The target is a DUF86 domain-containing protein from Cyanophyceae.

Target sequence: MMERQLAEFLQDILDTIADIETFTDNVEFEAFQVNREKVLAVIKSIEILGEAVKKVPDYIRSQYPDIPWRSIAGMRDVLVHEYWGIDVNIIWATVQEGLPSLKAAIAEIATDVSES

Starting nanobody sequence: EVQLVESGGGVVQPGGSLRLSCAASGFTFSKALMYWYRQAAGIERELIASINSEGSTKYVDSVKGRFTISRDNSENTMYLQMNSLRAEDTGLYYCAKPKNGFLVPKPDLKDENLVWGQGTLVTVSS

The two are predicted to dock like this:
């Protein structure tokens, strides 16, 4: 029961990443920054991602210490409690640099959970 | 392994100029958001400038118009050109990047979310 619930949380994370990938596919930064609908869709998806990561239990997090769990879970708090106002450059960096590594790590965890 | 190595610090008179470099390795530099921080004695590190993968820059008010951040993606190097230096610019200058590209809730408070260089000392004195 708990492992089935964990697998669903992990799939929710992967699905949210896939949504962000769809929103930014073949989009250059200059076009992204002026497309308010796309920027807001990506921001909302990042909020959802941060909430979904909070549901990953501590025993999994301790097995994958190279994943920055606090940073990922805290992304919603950044968006809600704006530091300088949300800078589109920071959103873009999360999509371009951060998400590929998170996607790979979550996929590995999902495989490990399903095989055990 | 991610590594950031600053250089170019030194002693300079008020009104002078210095150019700092940050040599980067162990990650895809061309995709990364990069930062410059500084730390004066007795205070916390402060973010002073940032540059994204596309070259878009931001500065704090105290350095606007005097400092220019830039990057050379072919050399995996970020720069900080500092002009019109003042005594209050004295401090240890660090380059930094988000550890895995994720949003940093408070860049000046969360070292675990950033990768840091060793720092380079800038002293502005007559």
């Amino acid at each position: 029961m708990m492992e089935r619930q964990l697998a669903e949380f992990l799939q929710d994370i992967l699905d949210t990443i896939a949504d962000i990938e769809t929103f930014t596919d073949n989009v250059e930064f200059e076009a992204f920054q002026v497309n308010r609908e796309k920027v807001l869709a990506v921001i909302k998806s990042i909020e959802i991602l941060g909430e979904a990561v909070k549901k990953v239990p501590d025993y999994i997090r301790s097995q994958y210490p190279d994943i920055p769990w606090r940073s990922i879970a805290g992304m919603r708090d950044v968006l809600v409690h704006e530091y300088w106002g949300i800078d589109v450059n920071i959103i873009w960096a999360t999509v371009q640099e951060g998400l590929p590594s998170l996607k790979a790590a979550i996929a590995e965890i999902a495989t490990d959970v399903s095989e055990s | 392994e991610v590594q950031l190595v600053e250089s170019g610090g030194g002693v300079v008179q008020p009104g002078g100029s210095l150019r700092l470099s940050c040599a980067a390795s162990g990650f895809t530099f061309s995709k990364a958001l990069m930062y410059w921080y500084r730390q004066a004695a007795g205070i916390e590190r402060e973010l002073i400038a940032s540059i994204n993968s596309e070259g878009s820059t931001k500065y704090v008010d105290s350095v606007k118009g005097r400092f220019t951040i830039s990057r050379d993606n072919s050399e995996n190097t970020m720069y900080l050109q500092m002009n019109s230096l003042r005594a209050e610019d004295t401090g240890l200058y660090y380059c930094a990047k988000p550890k895995n590209g994720f949003l940093v809730p408070k860049p000046d408070l969360k070292d675990e979310n950033l990768v840091w260089g060793q720092g380079t000392l800038v002293t502005v004195s007559s």

All structures and binding effects described here are computed rather than measured.

## Trial 1: positions 52 and 54

The binder, numbered sequentially along its chain, is modified through Asn52Leu and Glu54Gly, and its predicted affinity falls. In the starting design, these CDR2 residues meet different partners: Asn52 hydrogen-bonds to target Asn89, and Glu54 rests against target Phe29. The variant cannot be placed reliably, so its contacts are unknown. The starting design remains the current lead.

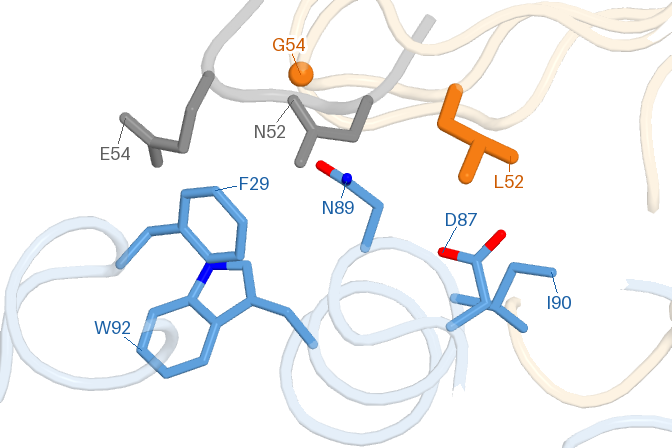
Asn52Leu and Glu54Gly near target Phe29, Asn89 and Trp92, with old side chains gray, new ones orange and target residues blue. Only one of the repeated predictions is pictured each time, with dashes for its possible hydrogen bonds; some don't hold up in repeat predictions, and the text doesn't count them.

## Trial 2: position 52

With Asn52Leu alone in place, the target is predicted to be engaged less well than by the current lead. Again no dependable pose emerges. Leucine is close to asparagine in size but has no side-chain amide, so losing the hydrogen bond to target Asn89 is a plausible cause.

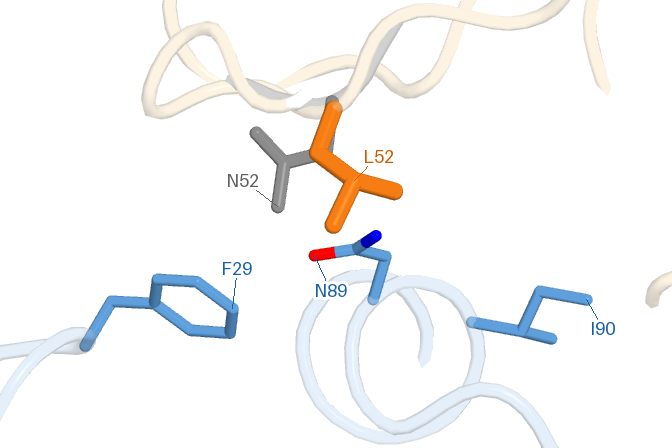
Asn52Leu laid onto the earlier design's pose, with target Phe29, Asn89 and Ile90.

## Trial 3: position 32

Predicted binding after Ala32Ser is weaker. The CDR1 alanine only grazes target Glu97, and the serine variant's placement is uncertain. The contacts do not explain the cost of the added hydroxyl.

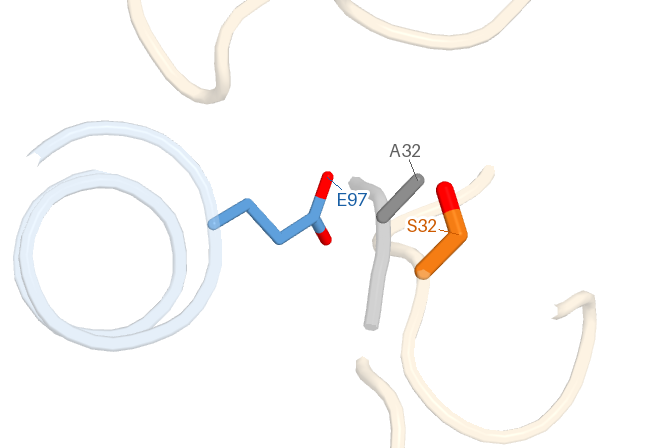
Ala32Ser beside target Glu97.

## Trial 4: positions 54 and 105

Glu54Ser and Pro105Ala are expected to make a tighter binder than the current lead. Both positions keep their partners: Ser54 lies against target Phe29, and Ala105, in CDR3, against target Val78. Removing a charge beside an aromatic ring may help, as may freeing the loop from proline's constraint, but the effects cannot be separated. Both mutations are carried forward.

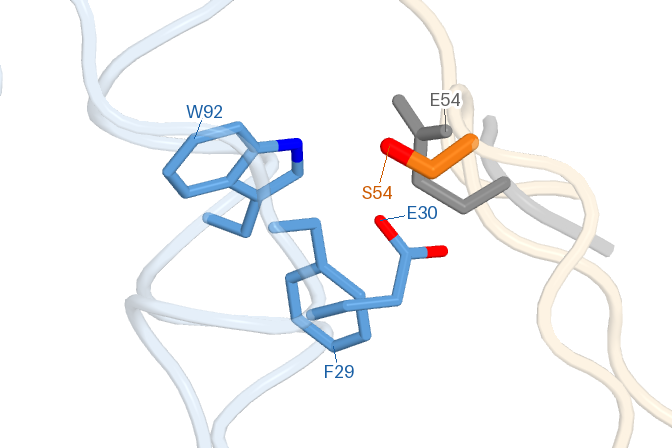
Glu54Ser with target Phe29, Glu30 and Trp92.

## Trial 5: position 98

Pro98Leu modifies the binder's CDR3, and its computed affinity rises. The proline has no consistent contact with the target, whereas leucine brushes target Ile90 and Ala93. The backbone of binder Leu103 also regains a hydrogen bond to target Thr94 seen in the starting design. Leucine may suit this nonpolar patch while letting the loop settle better. The mutation joins the current lead.

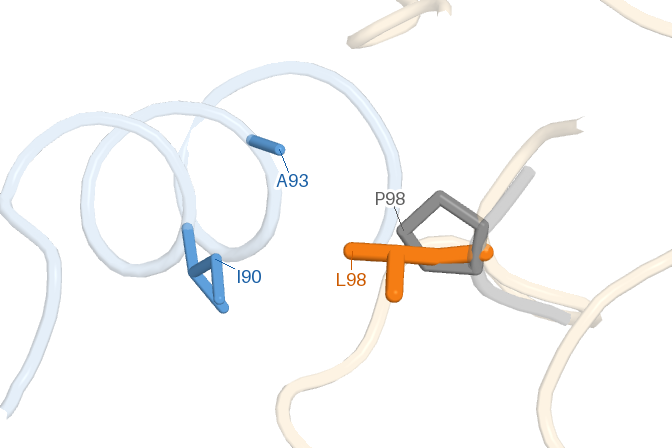
Pro98Leu beside target Ile90 and Ala93.

## Trial 6: position 33

With Leu33Val in place, modelled binding is poorer than for the current lead. The CDR1 leucine spans target Asn89, Ile90 and Ala93, but valine reaches only Ala93. The shorter side chain probably covers too little of this helix, and a new hydrogen bond from binder Ser54 to target Trp92 does not compensate.

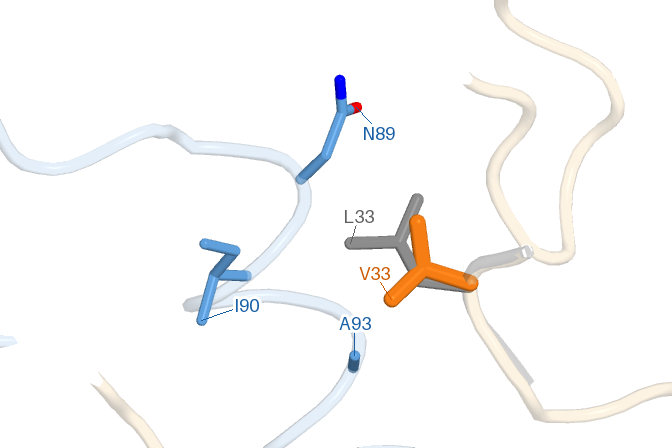
Leu33Val with target Asn89, Ile90 and Ala93.

## Trial 7: positions 52 and 54

Predicted binding after Asn52Ser and Ser54Tyr is far weaker. In the current lead, both binder residues touch target Phe29, and Asn52 hydrogen-bonds to target Asn89. The variant has no trustworthy pose. Serine may be too short to replace the amide, or tyrosine too bulky for its site.

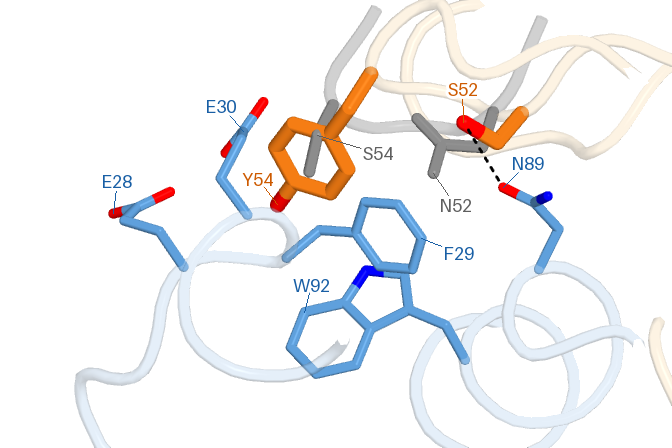
Asn52Ser and Ser54Tyr near target Phe29, Asn89 and Trp92.

## Trial 8: positions 52 and 53

Asn52Ile and Ser53Tyr are predicted to make a much looser binder than the current lead. They replace two hydrogen-bonding residues, Asn52 paired with target Asn89 and Ser53 with target Trp92. Disrupting these neighboring polar links could explain the drop, although the new geometry is unresolved.

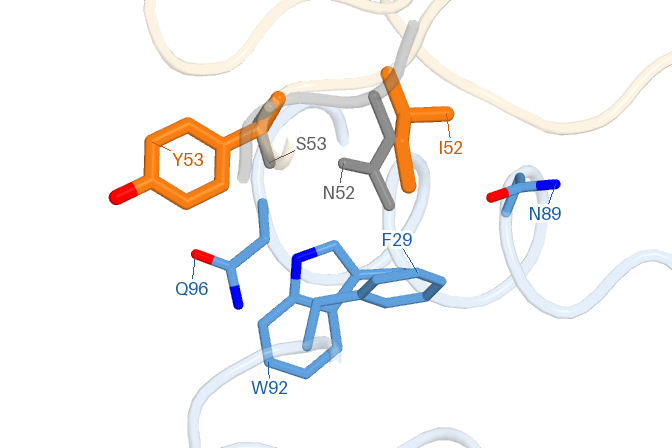
Asn52Ile and Ser53Tyr with target Phe29, Asn89, Trp92 and Gln96.

## Trial 9: positions 52 and 105

The binder is modified through Asn52Leu and Ala105Pro, and its predicted affinity falls sharply. The amide that bonds to target Asn89 is removed, and proline returns where alanine lightly touches target Gly74 and Val78. No reliable complex emerges. Trial 2 implicates the leucine, but the proline's share is unknown.

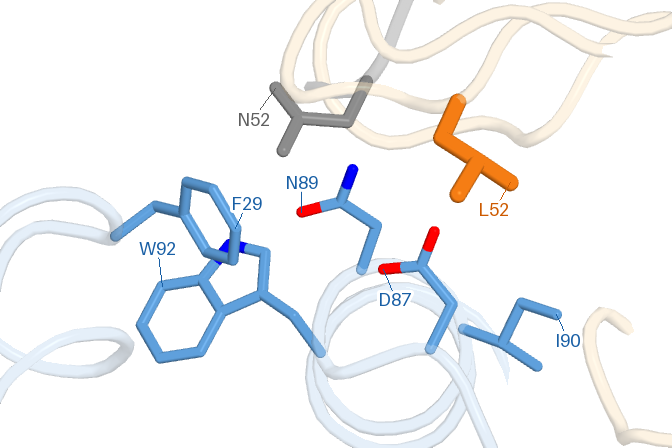
Asn52Leu among target Phe29, Asp87, Asn89, Ile90 and Trp92.

## Trial 10: positions 27 and 52

With Phe27Asn and Asn52Phe in place, the target is expected to be engaged far less well than by the current lead. Binder Phe27, in CDR1, only skims target Glu97, whereas Asn52 sits against target Phe29 and Asn89. The variant's contacts are uncertain, but a phenyl ring cannot supply the hydrogen bond to Asn89, which may contribute.

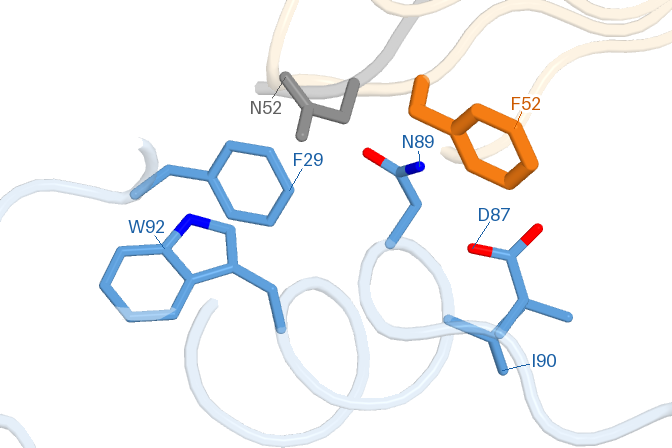
Asn52Phe near target Phe29, Asn89 and Trp92.

## Trial 11: position 54

Computed binding after Ser54Asn is weaker. Asparagine keeps the contact with target Phe29 and adds a hydrogen bond to target Trp92, while binder Leu103 loses its packing against target Val78. The larger residue may shift the binder, trading nonpolar contact elsewhere for a local bond.

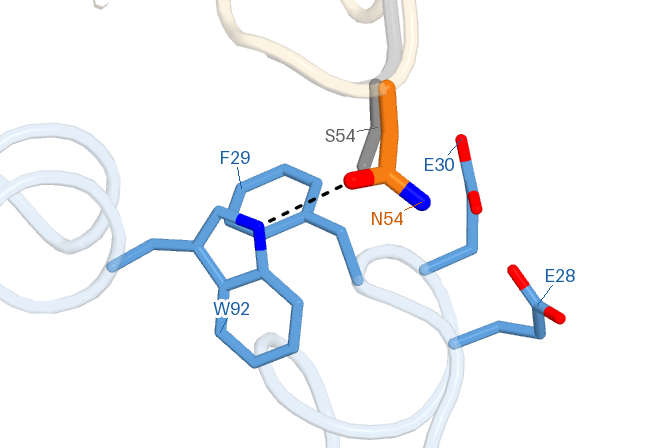
Ser54Asn with target Glu28, Phe29, Glu30 and Trp92.

## Trial 12: positions 53 and 54

Ser53Asp and Ser54Arg are expected to make a looser binder than the current lead. Asp53 preserves the hydrogen bond to target Trp92, and Arg54 lies against that residue as well as target Phe29. However, the backbone-to-backbone bond between binder Gly101 and target Thr94 disappears, a loss that may outweigh the added packing.

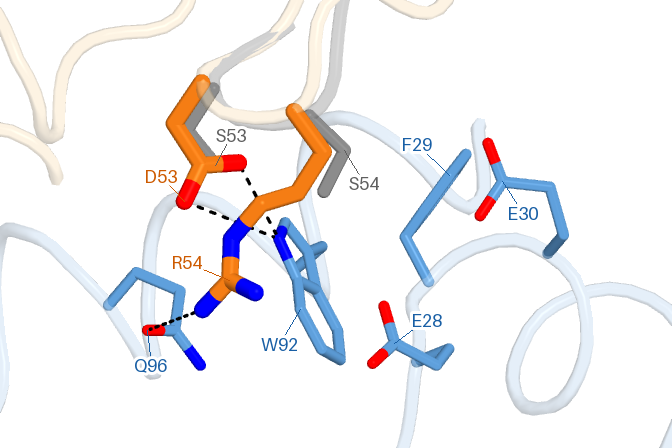
Ser53Asp and Ser54Arg near target Phe29, Trp92 and Gln96.

## Trial 13: positions 58 and 102

Lys58Pro and Phe102Arg modify the binder, and its modelled affinity falls. Proline gives up the CDR2 lysine's salt bridge with target Asp87 for a glancing contact with target Asn89. In CDR3, Phe102 nestles among target Pro68, Ile72, Thr94, Gly98, Leu99 and Leu102, whereas arginine instead touches and hydrogen-bonds to target Ser71.

Binder Gly101 and Leu103 also lose backbone bonds to target Thr94, and binder Asn100 leaves target Pro68. A charge probably suits this largely nonpolar pocket poorly, though either mutation could drive the decline.

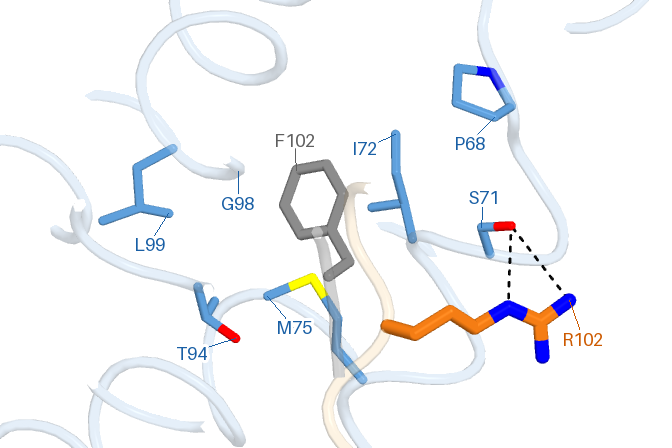
Phe102Arg with target Pro68, Ser71, Ile72, Met75 and Thr94.

## Trial 14: positions 33 and 53

With Leu33Arg and Ser53Gly in place, predicted binding is far poorer than for the current lead. Arginine puts a long, charged side chain where leucine covers target Asn89, Ile90 and Ala93, and glycine replaces the serine bonded to target Trp92. Either could be disruptive, and the pose is too uncertain to say more.

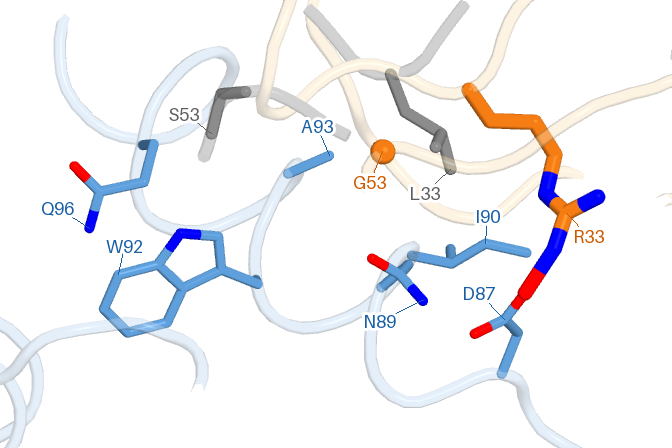
Leu33Arg and Ser53Gly near target Asn89, Ile90, Trp92 and Ala93.

## Trial 15: positions 27 and 107

Predicted binding after Phe27Lys and Pro107Asp is stronger. The old residues make only marginal contacts, Phe27 with target Glu97 and Pro107 with target Val78. Lys27 has no lasting partner, and Asp107 lies near the like charge of target Glu82, normally an unfavorable arrangement. Binder Ser54 gains a hydrogen bond to target Trp92, but the mutated residues' own contacts do not explain the improvement. Both mutations enter the current lead.

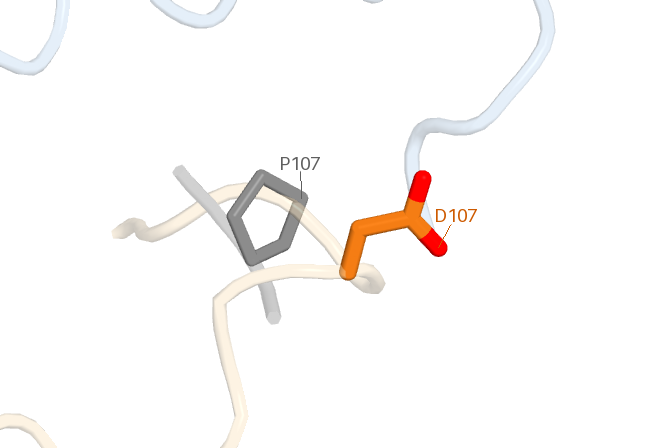
Pro107Asp with the old binder laid onto the new pose and no target residue near enough to draw.

## Trial 16: position 31

Lys31Arg is predicted to leave binding about as tight as in the current lead. Both side chains at this CDR1 position rest against target Gln96 and Glu97, consistent with one long, positive residue standing in for another. Lysine is retained.

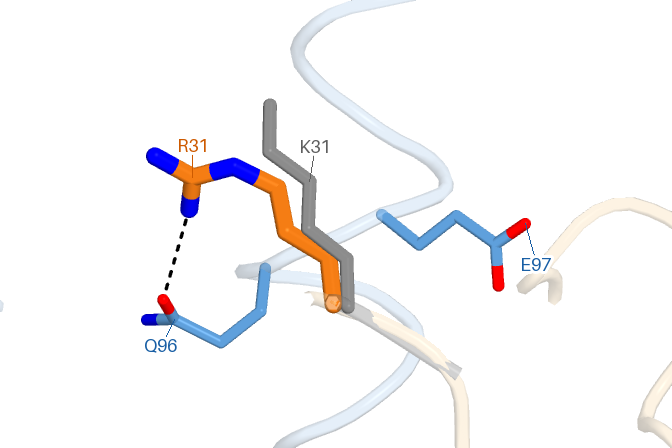
Lys31Arg beside target Gln96 and Glu97.

## Trial 17: positions 56 and 98

The binder is modified through Ser56Arg and Leu98Phe, and its computed affinity falls steeply. Arg56, in CDR2, keeps serine's contact with target Phe29 and adds a hydrogen bond to target Gln33. Phe98 presses on target Ile90, replacing leucine's light contacts with target Ile90, Ala93 and Glu97. Meanwhile, binder Leu109 loses its contact with Ile90, and binder Ser54 its bond to target Trp92. The bulkier residues may gain their contacts by displacing others, and neither is kept.

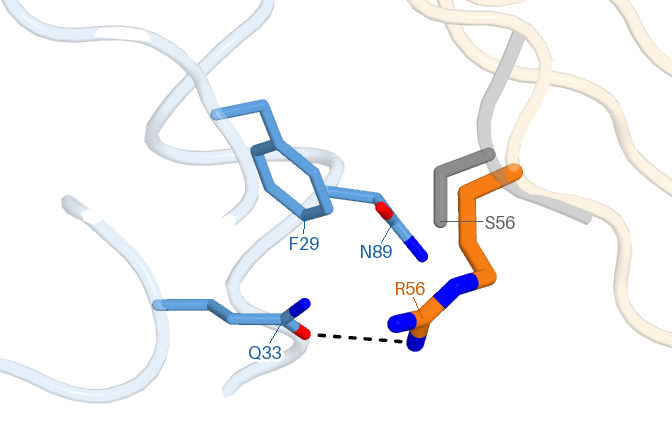
Ser56Arg with target Phe29, Gln33 and Asn89.

## The final design and the target's preferences

The best design overall is that of trial 15, carrying Phe27Lys, Glu54Ser, Pro98Leu, Pro105Ala and Pro107Asp. It is predicted to bind far better than the starting design, with a confidently modelled interface.

Final sequence: EVQLVESGGGVVQPGGSLRLSCAASGKTFSKALMYWYRQAAGIERELIASINSSGSTKYVDSVKGRFTISRDNSENTMYLQMNSLRAEDTGLYYCAKLKNGFLVAKDDLKDENLVWGQGTLVTVSS

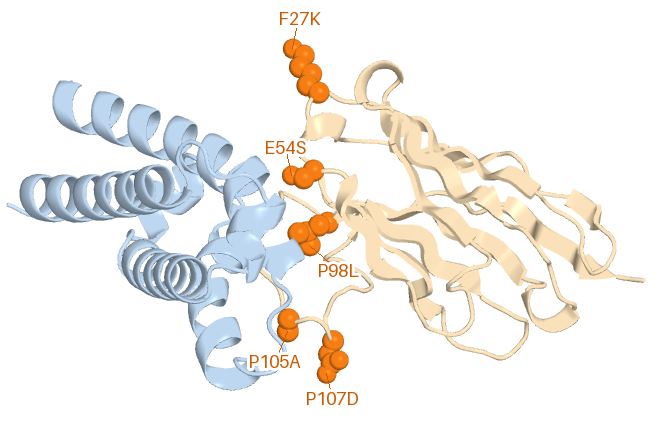
The final complex, with the target pale blue, the binder pale orange and side chains that differ from the start as orange spheres.

The predictions favor a binder whose CDR3 offers nonpolar side chains to the target's helices. Binder Phe102 sits among target Pro68, Ile72, Met75, Gly98 and Leu102, and binder Leu103 against target Met75, Val78, Leu79, Ile90 and Ile91. The backbone of binder Gly101 and Leu103 hydrogen-bonds to target Thr94. Near target Ile90, leucine is preferred to valine at binder position 33 and to proline at 98.

Around this core, the favored design pairs binder Asn52 with target Asn89 and keeps a small serine at 54, beside target Phe29 and Trp92. Binder Lys58 and Lys97 form salt bridges with target Asp87 and Glu97, respectively, and binder position 31 accepts lysine or arginine.

The predictions argue against replacing Asn52. Less directly, since the evidence comes from paired mutations, they disfavor arginine at binder positions 33 and 102 and bulky residues at 53, 54, 56 and 98. An added local contact tends not to improve predicted binding when established contacts elsewhere are lost.